A nanobody against a Bacillaceae helix-turn-helix domain-containing protein

Target sequence: MNNKDREIEYHTSNALNLTNDLINNLNHDPKRKIAIAIKNAMHSHDLSIRKLADKIEDTSHPQIIRITNRSNYNIDTLIKVLNALNLEIEIKPKI

Starting nanobody: DVQLQASGGGSVQAGGSLRLSCVASQNIFRNSLSGWYRQVPGSQRERVALIGNVLTDNAGSVEGRFTISRDNAKNSIYLQMNNLKPEDSAVYYCRAVARSDYWGQGTQVTVSS

Co-folded model of the target and the binder:
Amino acid sequence: MNNKDREIEYHTSNALNLTNDLINNLNHDPKRKIAIAIKNAMHSHDLSIRKLADKIEDTSHPQIIRITNRSNYNIDTLIKVLNALNLEIEIKPKI
Amino acid sequence: DVQLQASGGGSVQAGGSLRLSCVASQNIFRNSLSGWYRQVPGSQRERVALIGNVLTDNAGSVEGRFTISRDNAKNSIYLQMNNLKPEDSAVYYCRAVARSDYWGQGTQVTVSS
Repeated sequence: MNNKDREIEYHTSNALNLTNDLINNLNHDPKRKIAIAIKNAMHSHDLSIRKLADKIEDTSHPQIIRITNRSNYNIDTLIKVLNALNLEIEIKPKI
Repeated sequence: DVQLQASGGGSVQAGGSLRLSCVASQNIFRNSLSGWYRQVPGSQRERVALIGNVLTDNAGSVEGRFTISRDNAKNSIYLQMNNLKPEDSAVYYCRAVARSDYWGQGTQVTVSS
């Protein structure tokens, strides 16, 4: 395998790896999955963030925004929001 | 596989009351976020009230005139509708959201002035 063939194979492999890494990061981002599930549940029930915060004990509008924006947030706050929306998290081994 | 049966609709004069019932074929309401929606022909369904283990809420459009309740022993939710207005006339649907999204067939409410 000459240098040109090796260089072409190397560049092609790197491009495929970079694309696969981007896809895997999107598929393995738990904060993205959590934010989407919460937004979808709120939309399905026609609930605003403000209405939801008003109905959950010790939970504020900014705390819920941190979850939907995938910022840093308290897991206890997440659990309260999930319970209010009748959602749960399933933890399973990776394949 | 879960069936919801809505009932209790009818005709009433403005200012009157009605109580809607929704009976499930299985014990679904205990672990669901459930509620009532209404629809006028040509419009999208509007959320009226929700009830779950944590959340109980009414839409602002009903101005506190409606009360949702649940009886797990009877596999039922209810909507008590007081001080009815002509704009409350619609088909009312019950819903239960658990692992699946279940809807009742609807019950007509007609409020005459």

The site comprised target residues S44, H45, K51, K55, N83, A84 and L85 in helices, and D46, L47 and N86 in loops. Numbering runs sequentially along each chain, without an antibody scheme. All structures and binding effects here were computed, not measured.

Step 1. For the L33S/L50D variant, predicted binding deteriorated sharply. The binder's L33, in CDR1, had rested against target H45 and L85, and L50, in CDR2, against H45 and L47. The variant could not be placed reliably. A small polar serine and a charged aspartate were probably poor substitutes on this largely nonpolar patch.

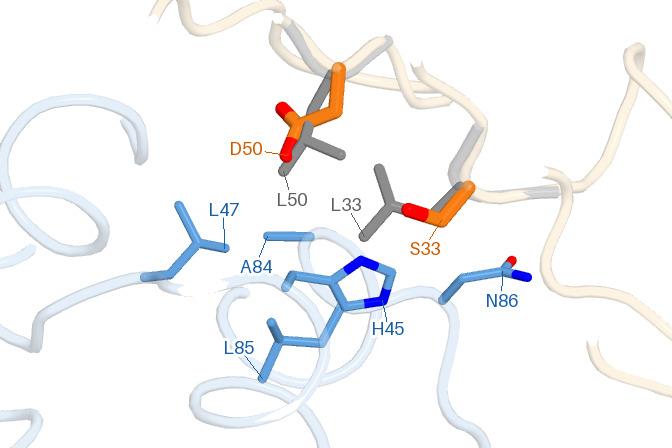
L33S/L50D laid onto the earlier pose near target H45, L47 and L85, with old side chains gray, new ones orange and target residues blue. In every panel, a dashed line is a polar contact in that particular model; the text counts only contacts that most of the models share.

Step 2. The binder was altered by N53D/V54E/T56I/D101E, and its modelled grip loosened greatly. V54 had lain against target N83 and A84, and T56 had grazed K55, while N53 and D101 had no steady partners. No dependable pose emerged. Putting a charge beside the target's A84 may have been costly, although V54E was not tested alone.

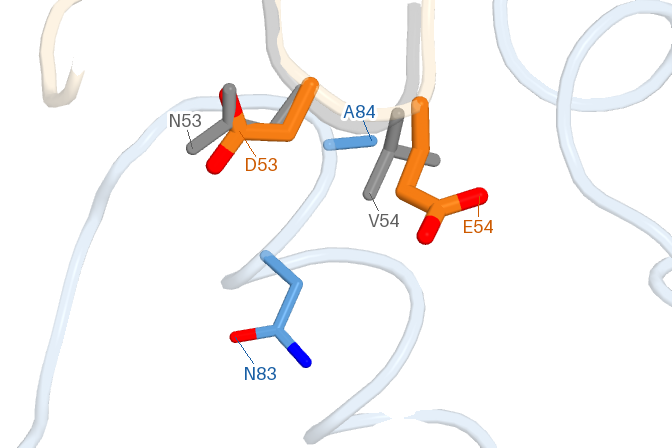
V54E and N53D overlaid on the earlier pose, beside target N83 and A84.

Step 3. In a word, the prediction for N58D/V97I was worse, and by a wide margin. In CDR3, V97 had touched target H45 and formed a backbone hydrogen bond to N86; N58 had only brushed target K51. Both changes were chemically modest, and the old contacts did not explain why the pose became uncertain.

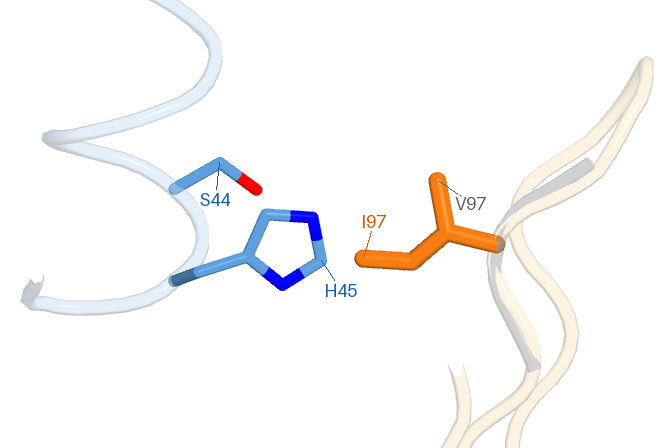
V97I overlaid on the earlier pose, beside target S44 and H45.

Step 4. The L33M/L50I/L55F/D57T variant was expected to lose much of its affinity. The binder's D57, in CDR2, had formed salt bridges with target K51 and K55, which neutral threonine could not supply. Three interface leucines were reshaped too, including L55 against target K55, so the lack of a credible pose had several possible causes.

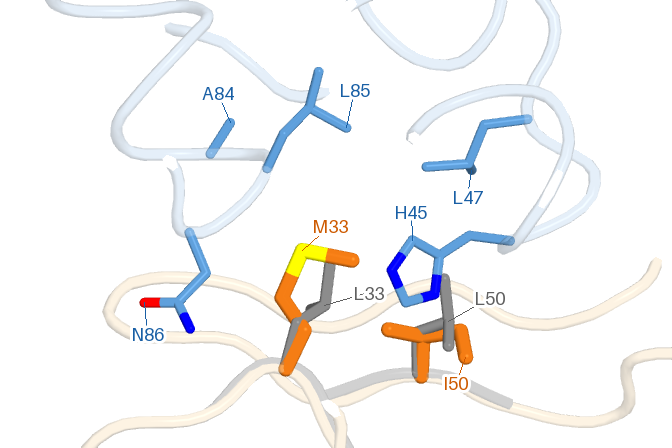
L33M and L50I overlaid on the earlier pose, near target H45, L47 and L85.

Step 5. With L33E/D57S/V97Y, computed binding fell steeply. The changes brought a charge toward target H45 and L85, removed the acid paired with the target's lysines, and put a large ring where valine had met H45. Any of these could have accounted for the unsettled pose.

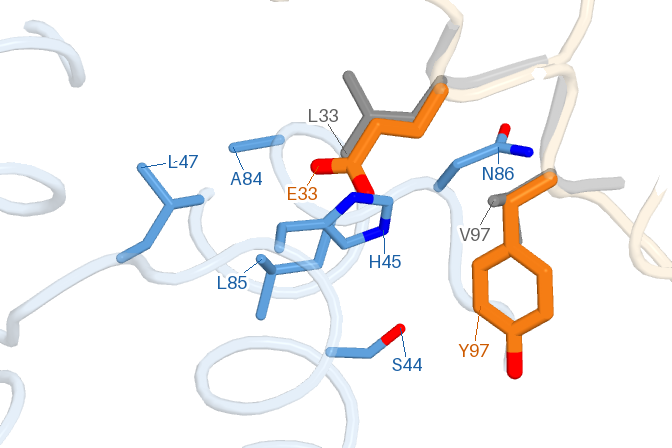
L33E and V97Y overlaid on the earlier pose, near target H45, L85 and N86.

Step 6. The binder received S32N/T56S/D57L, and its predicted hold became far weaker. S32 and T56 had only skimmed target N86 and K55, respectively. The variant had no trustworthy pose, and D57L was the likeliest reason: leucine resembles aspartate in outline but cannot balance a lysine's charge.

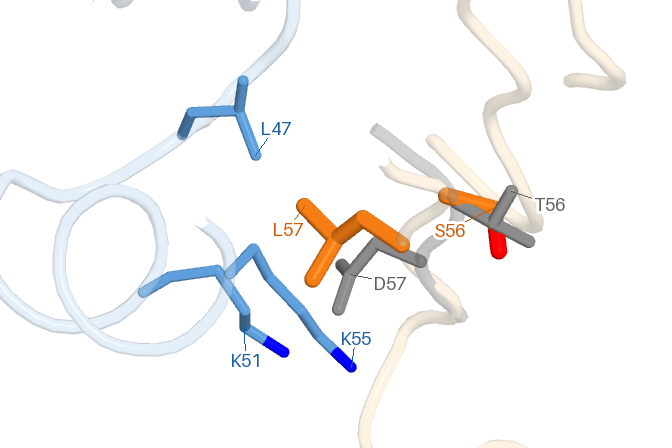
D57L and T56S overlaid on the earlier pose, near target K51 and K55.

Step 7. For N31R/L55W/D57R, the computed verdict was much worse. N31 had made a backbone hydrogen bond to target N86, while L55 and D57 had both met K55. The new contacts were uncertain, but arginine at 57 plausibly repelled the target's lysines, and tryptophan may have been too bulky.

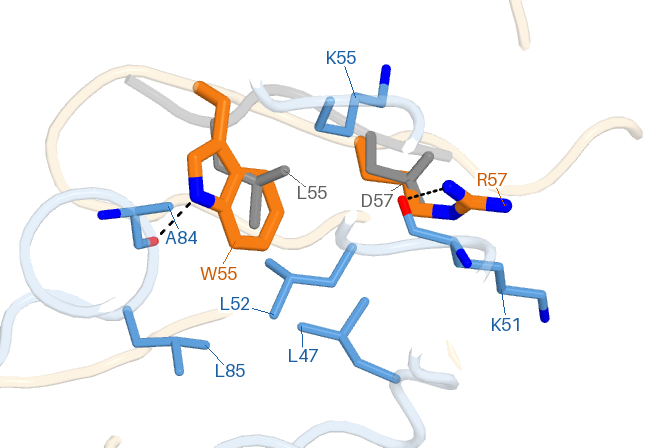
L55W and D57R with target L47, K51, K55 and A84.

Step 8. The L50A/V54L variant was predicted to suffer a large loss of affinity. Alanine shortened the side chain that had reached target H45 and L47, while leucine enlarged the one against N83 and A84. No clear pose remained. Both replacements were nonpolar, which suggested that size and shape mattered too.

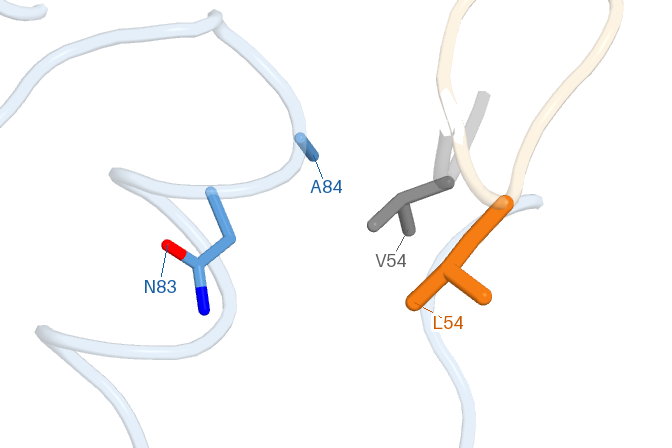
V54L overlaid on the earlier pose, beside target N83 and A84.

Step 9. For N31T/N58D, modelled binding deteriorated badly. In principle, threonine could have kept the backbone bond to target N86, and aspartate could have suited nearby K51. Yet the binder found no convincing position, a result these contacts left unexplained.

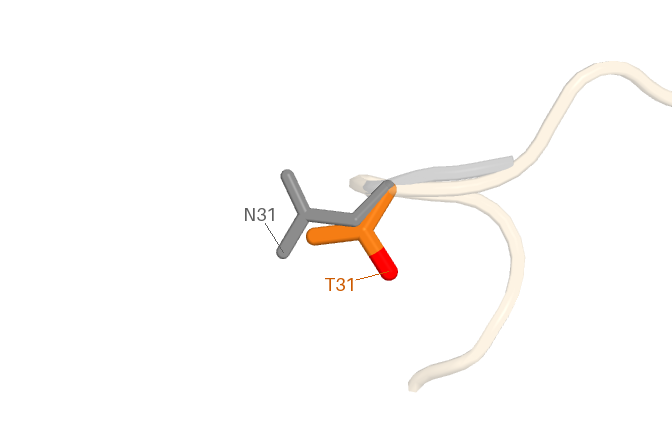
N31T overlaid on the earlier pose, with no target residue near enough to draw.

Step 10. The binder was changed by N31T/L55V, and its computed grip slackened greatly, with no reliable pose. Valine may have been too short to reproduce leucine's contact with target K55. However, N31T had also appeared in the previous step and could equally have been responsible. The starting design remained the running best.

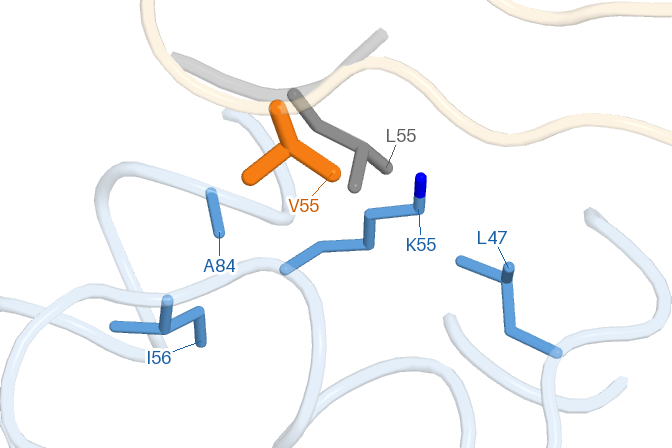
L55V overlaid on the earlier pose, near target K55 and A84.

Step 11. Summed up in a word, the prediction for L33M/L55I/T56I was better. Flexible M33 kept the contacts with target H45 and L85 and also reached N86. I55 stayed against target K55 and added A84, while position 56 went from grazing K55 to a backbone hydrogen bond with it. The gain plausibly came from a closer fit, though no single change could be credited. L33M had also been part of step 4, which showed why a failed combination need not rule out its members. All three changes were carried forward.

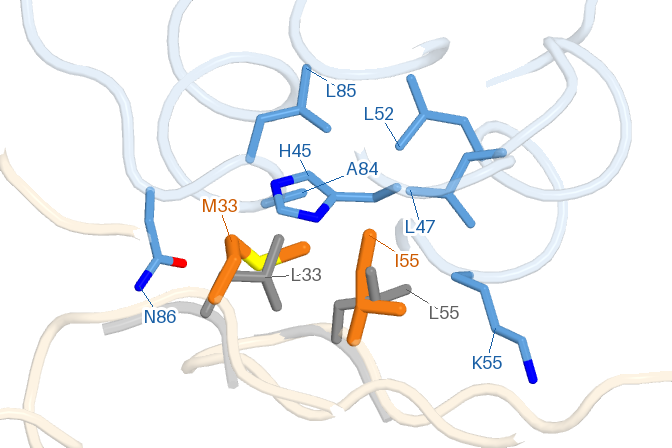
L33M and L55I with target H45, K55, A84, L85 and N86.

Step 12. The R30P/N53S variant was expected to bind far more weakly than the new running best. R30 had no steady target partner, and N53 only brushed target N86, so direct contacts hardly explained the loss of a definite pose. Proline restricts the backbone and may have distorted CDR1.

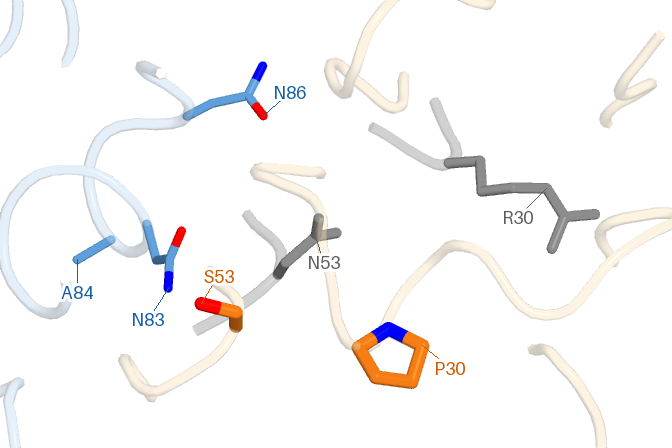
N53S and R30P with target N83, A84 and N86.

Step 13. For V54T/N58Y, predicted binding improved. Threonine, similar to valine in shape but more polar, traded firm contact with target A84 for a light touch on N83 and A84. Position 58, previously just grazing target K51, now made a backbone hydrogen bond to it. Elsewhere, the binder's N53 gained a hydrogen bond to N86 and D57 settled against L47, suggesting that CDR2 had reseated itself. Both changes joined the running best.

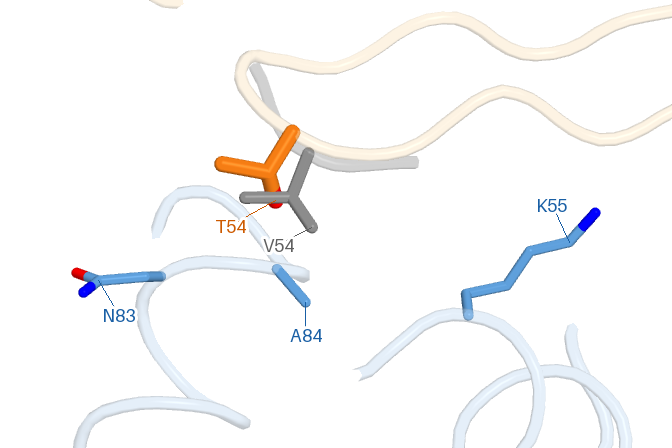
V54T with target K55, N83 and A84.

Step 14. The binder was altered by N31G/S32A/N53S/A98T, and its modelled grip tightened. Positions 31, 32 and 53 all kept their backbone hydrogen bonds to target N86. S53 also kept asparagine's additional hydrogen bond there, though not its packing, and position 98 still had no steady contact. Smaller side chains may have eased the fit around N86, but no new contact explained the gain. The presence of N53S here cast more suspicion on the proline of step 12. All four changes were kept.

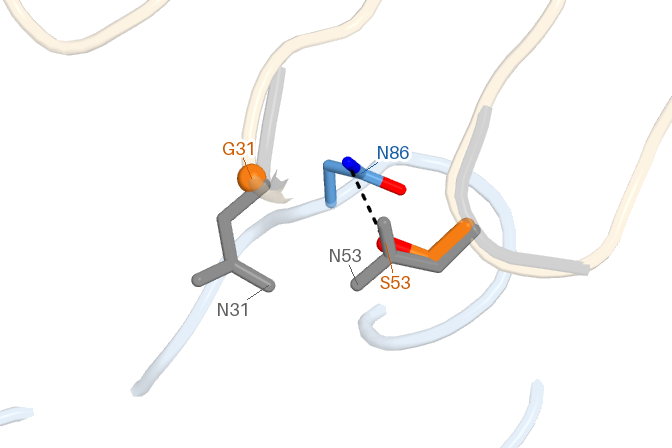
N53S and N31G beside target N86, with the old binder laid onto the new pose.

Step 15. The computed verdict on G52L/S100G was far worse. G52 had lain just within reach of target N86, whereas S100 had no steady contact. With the pose in doubt, the cause was a matter of inference: leucine may have crowded N86, or glycine may have made CDR3 too flexible.

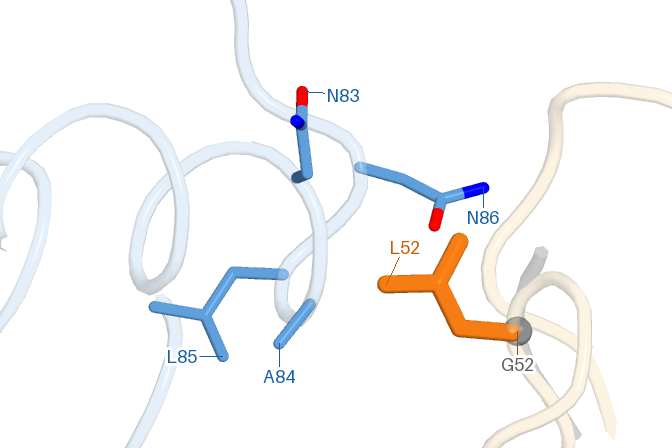
G52L overlaid on the earlier pose, near target A84, L85 and N86.

Step 16. The S53F/I55V/Y58R/R95Y variant was predicted to lose affinity heavily, and it could not be placed with confidence. Phenylalanine replaced a small hydrogen-bonding side chain at target N86, valine shortened the residue against K55 and A84, and arginine brought positive charge near K51. In CDR3, tyrosine replaced the arginine that had hydrogen-bonded to target S44. Each was a plausible cost.

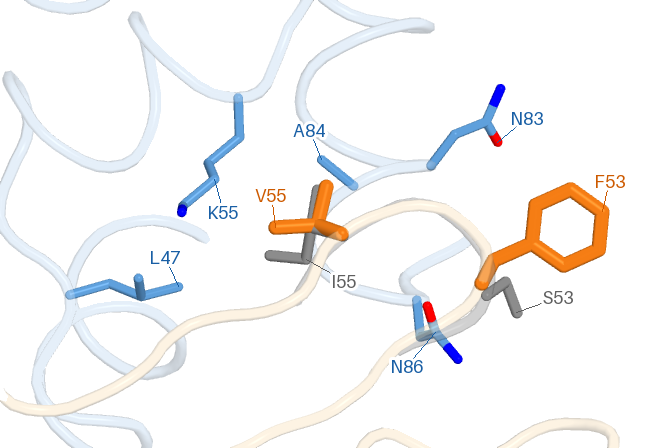
S53F and I55V overlaid on the earlier pose, near target K55, A84 and N86.

Step 17. With G31L/I56S, predicted binding declined. The backbone hydrogen bonds from position 31 to target N86 and from 56 to K55 both survived, so the contacts did not explain the drop. Glycine's freedom or isoleucine's branching may have helped to shape the loops. The running best stayed as it was.

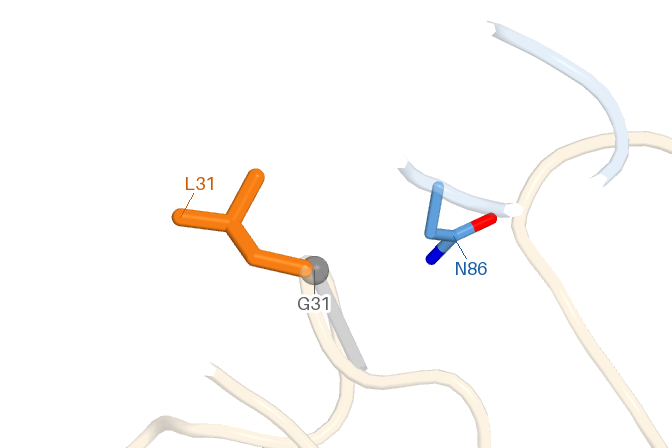
G31L beside target N86.

The best design overall came from step 14 and carried N31G/S32A/L33M/N53S/V54T/L55I/T56I/N58Y/A98T. It was predicted to bind far better than the start, with moderate confidence in its modelled interface.

Final sequence: DVQLQASGGGSVQAGGSLRLSCVASQNIFRGAMSGWYRQVPGSQRERVALIGSTIIDYAGSVEGRFTISRDNAKNSIYLQMNNLKPEDSAVYYCRAVTRSDYWGQGTQVTVSS

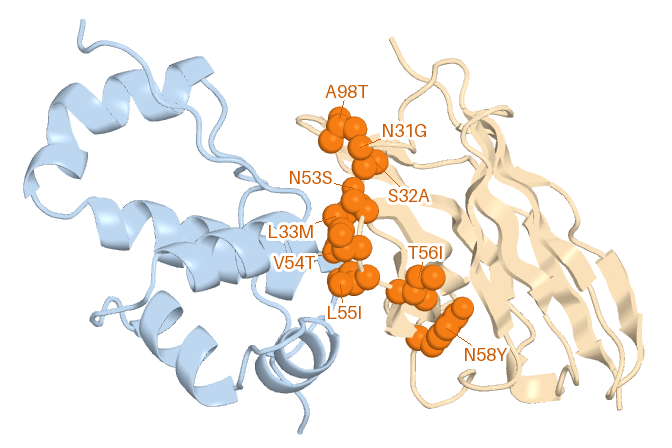
The final complex, with the target pale blue, the binder pale orange and side chains that differ from the start as orange spheres.

The predictions favored nonpolar side chains of well-matched size: binder M33, L50 and V97 around target H45, and I55 against K55 and A84. They favored an acid at binder position 57, paired with target K51 and K55, and small residues at 31, 32 and 53, making backbone hydrogen bonds to target N86. The binder's I56 and Y58 added backbone bonds to the two lysines, R95 bonded to target S44, and framework R47, which was never varied, bonded to the backbone of target H45 and D46. Disfavored variants replaced the binder's D57, L50 or V97, put serine or glutamate at 33, or added bulk at 31 or 52 through 55. Because every step combined changes, these preferences were patterns across variants rather than isolated effects.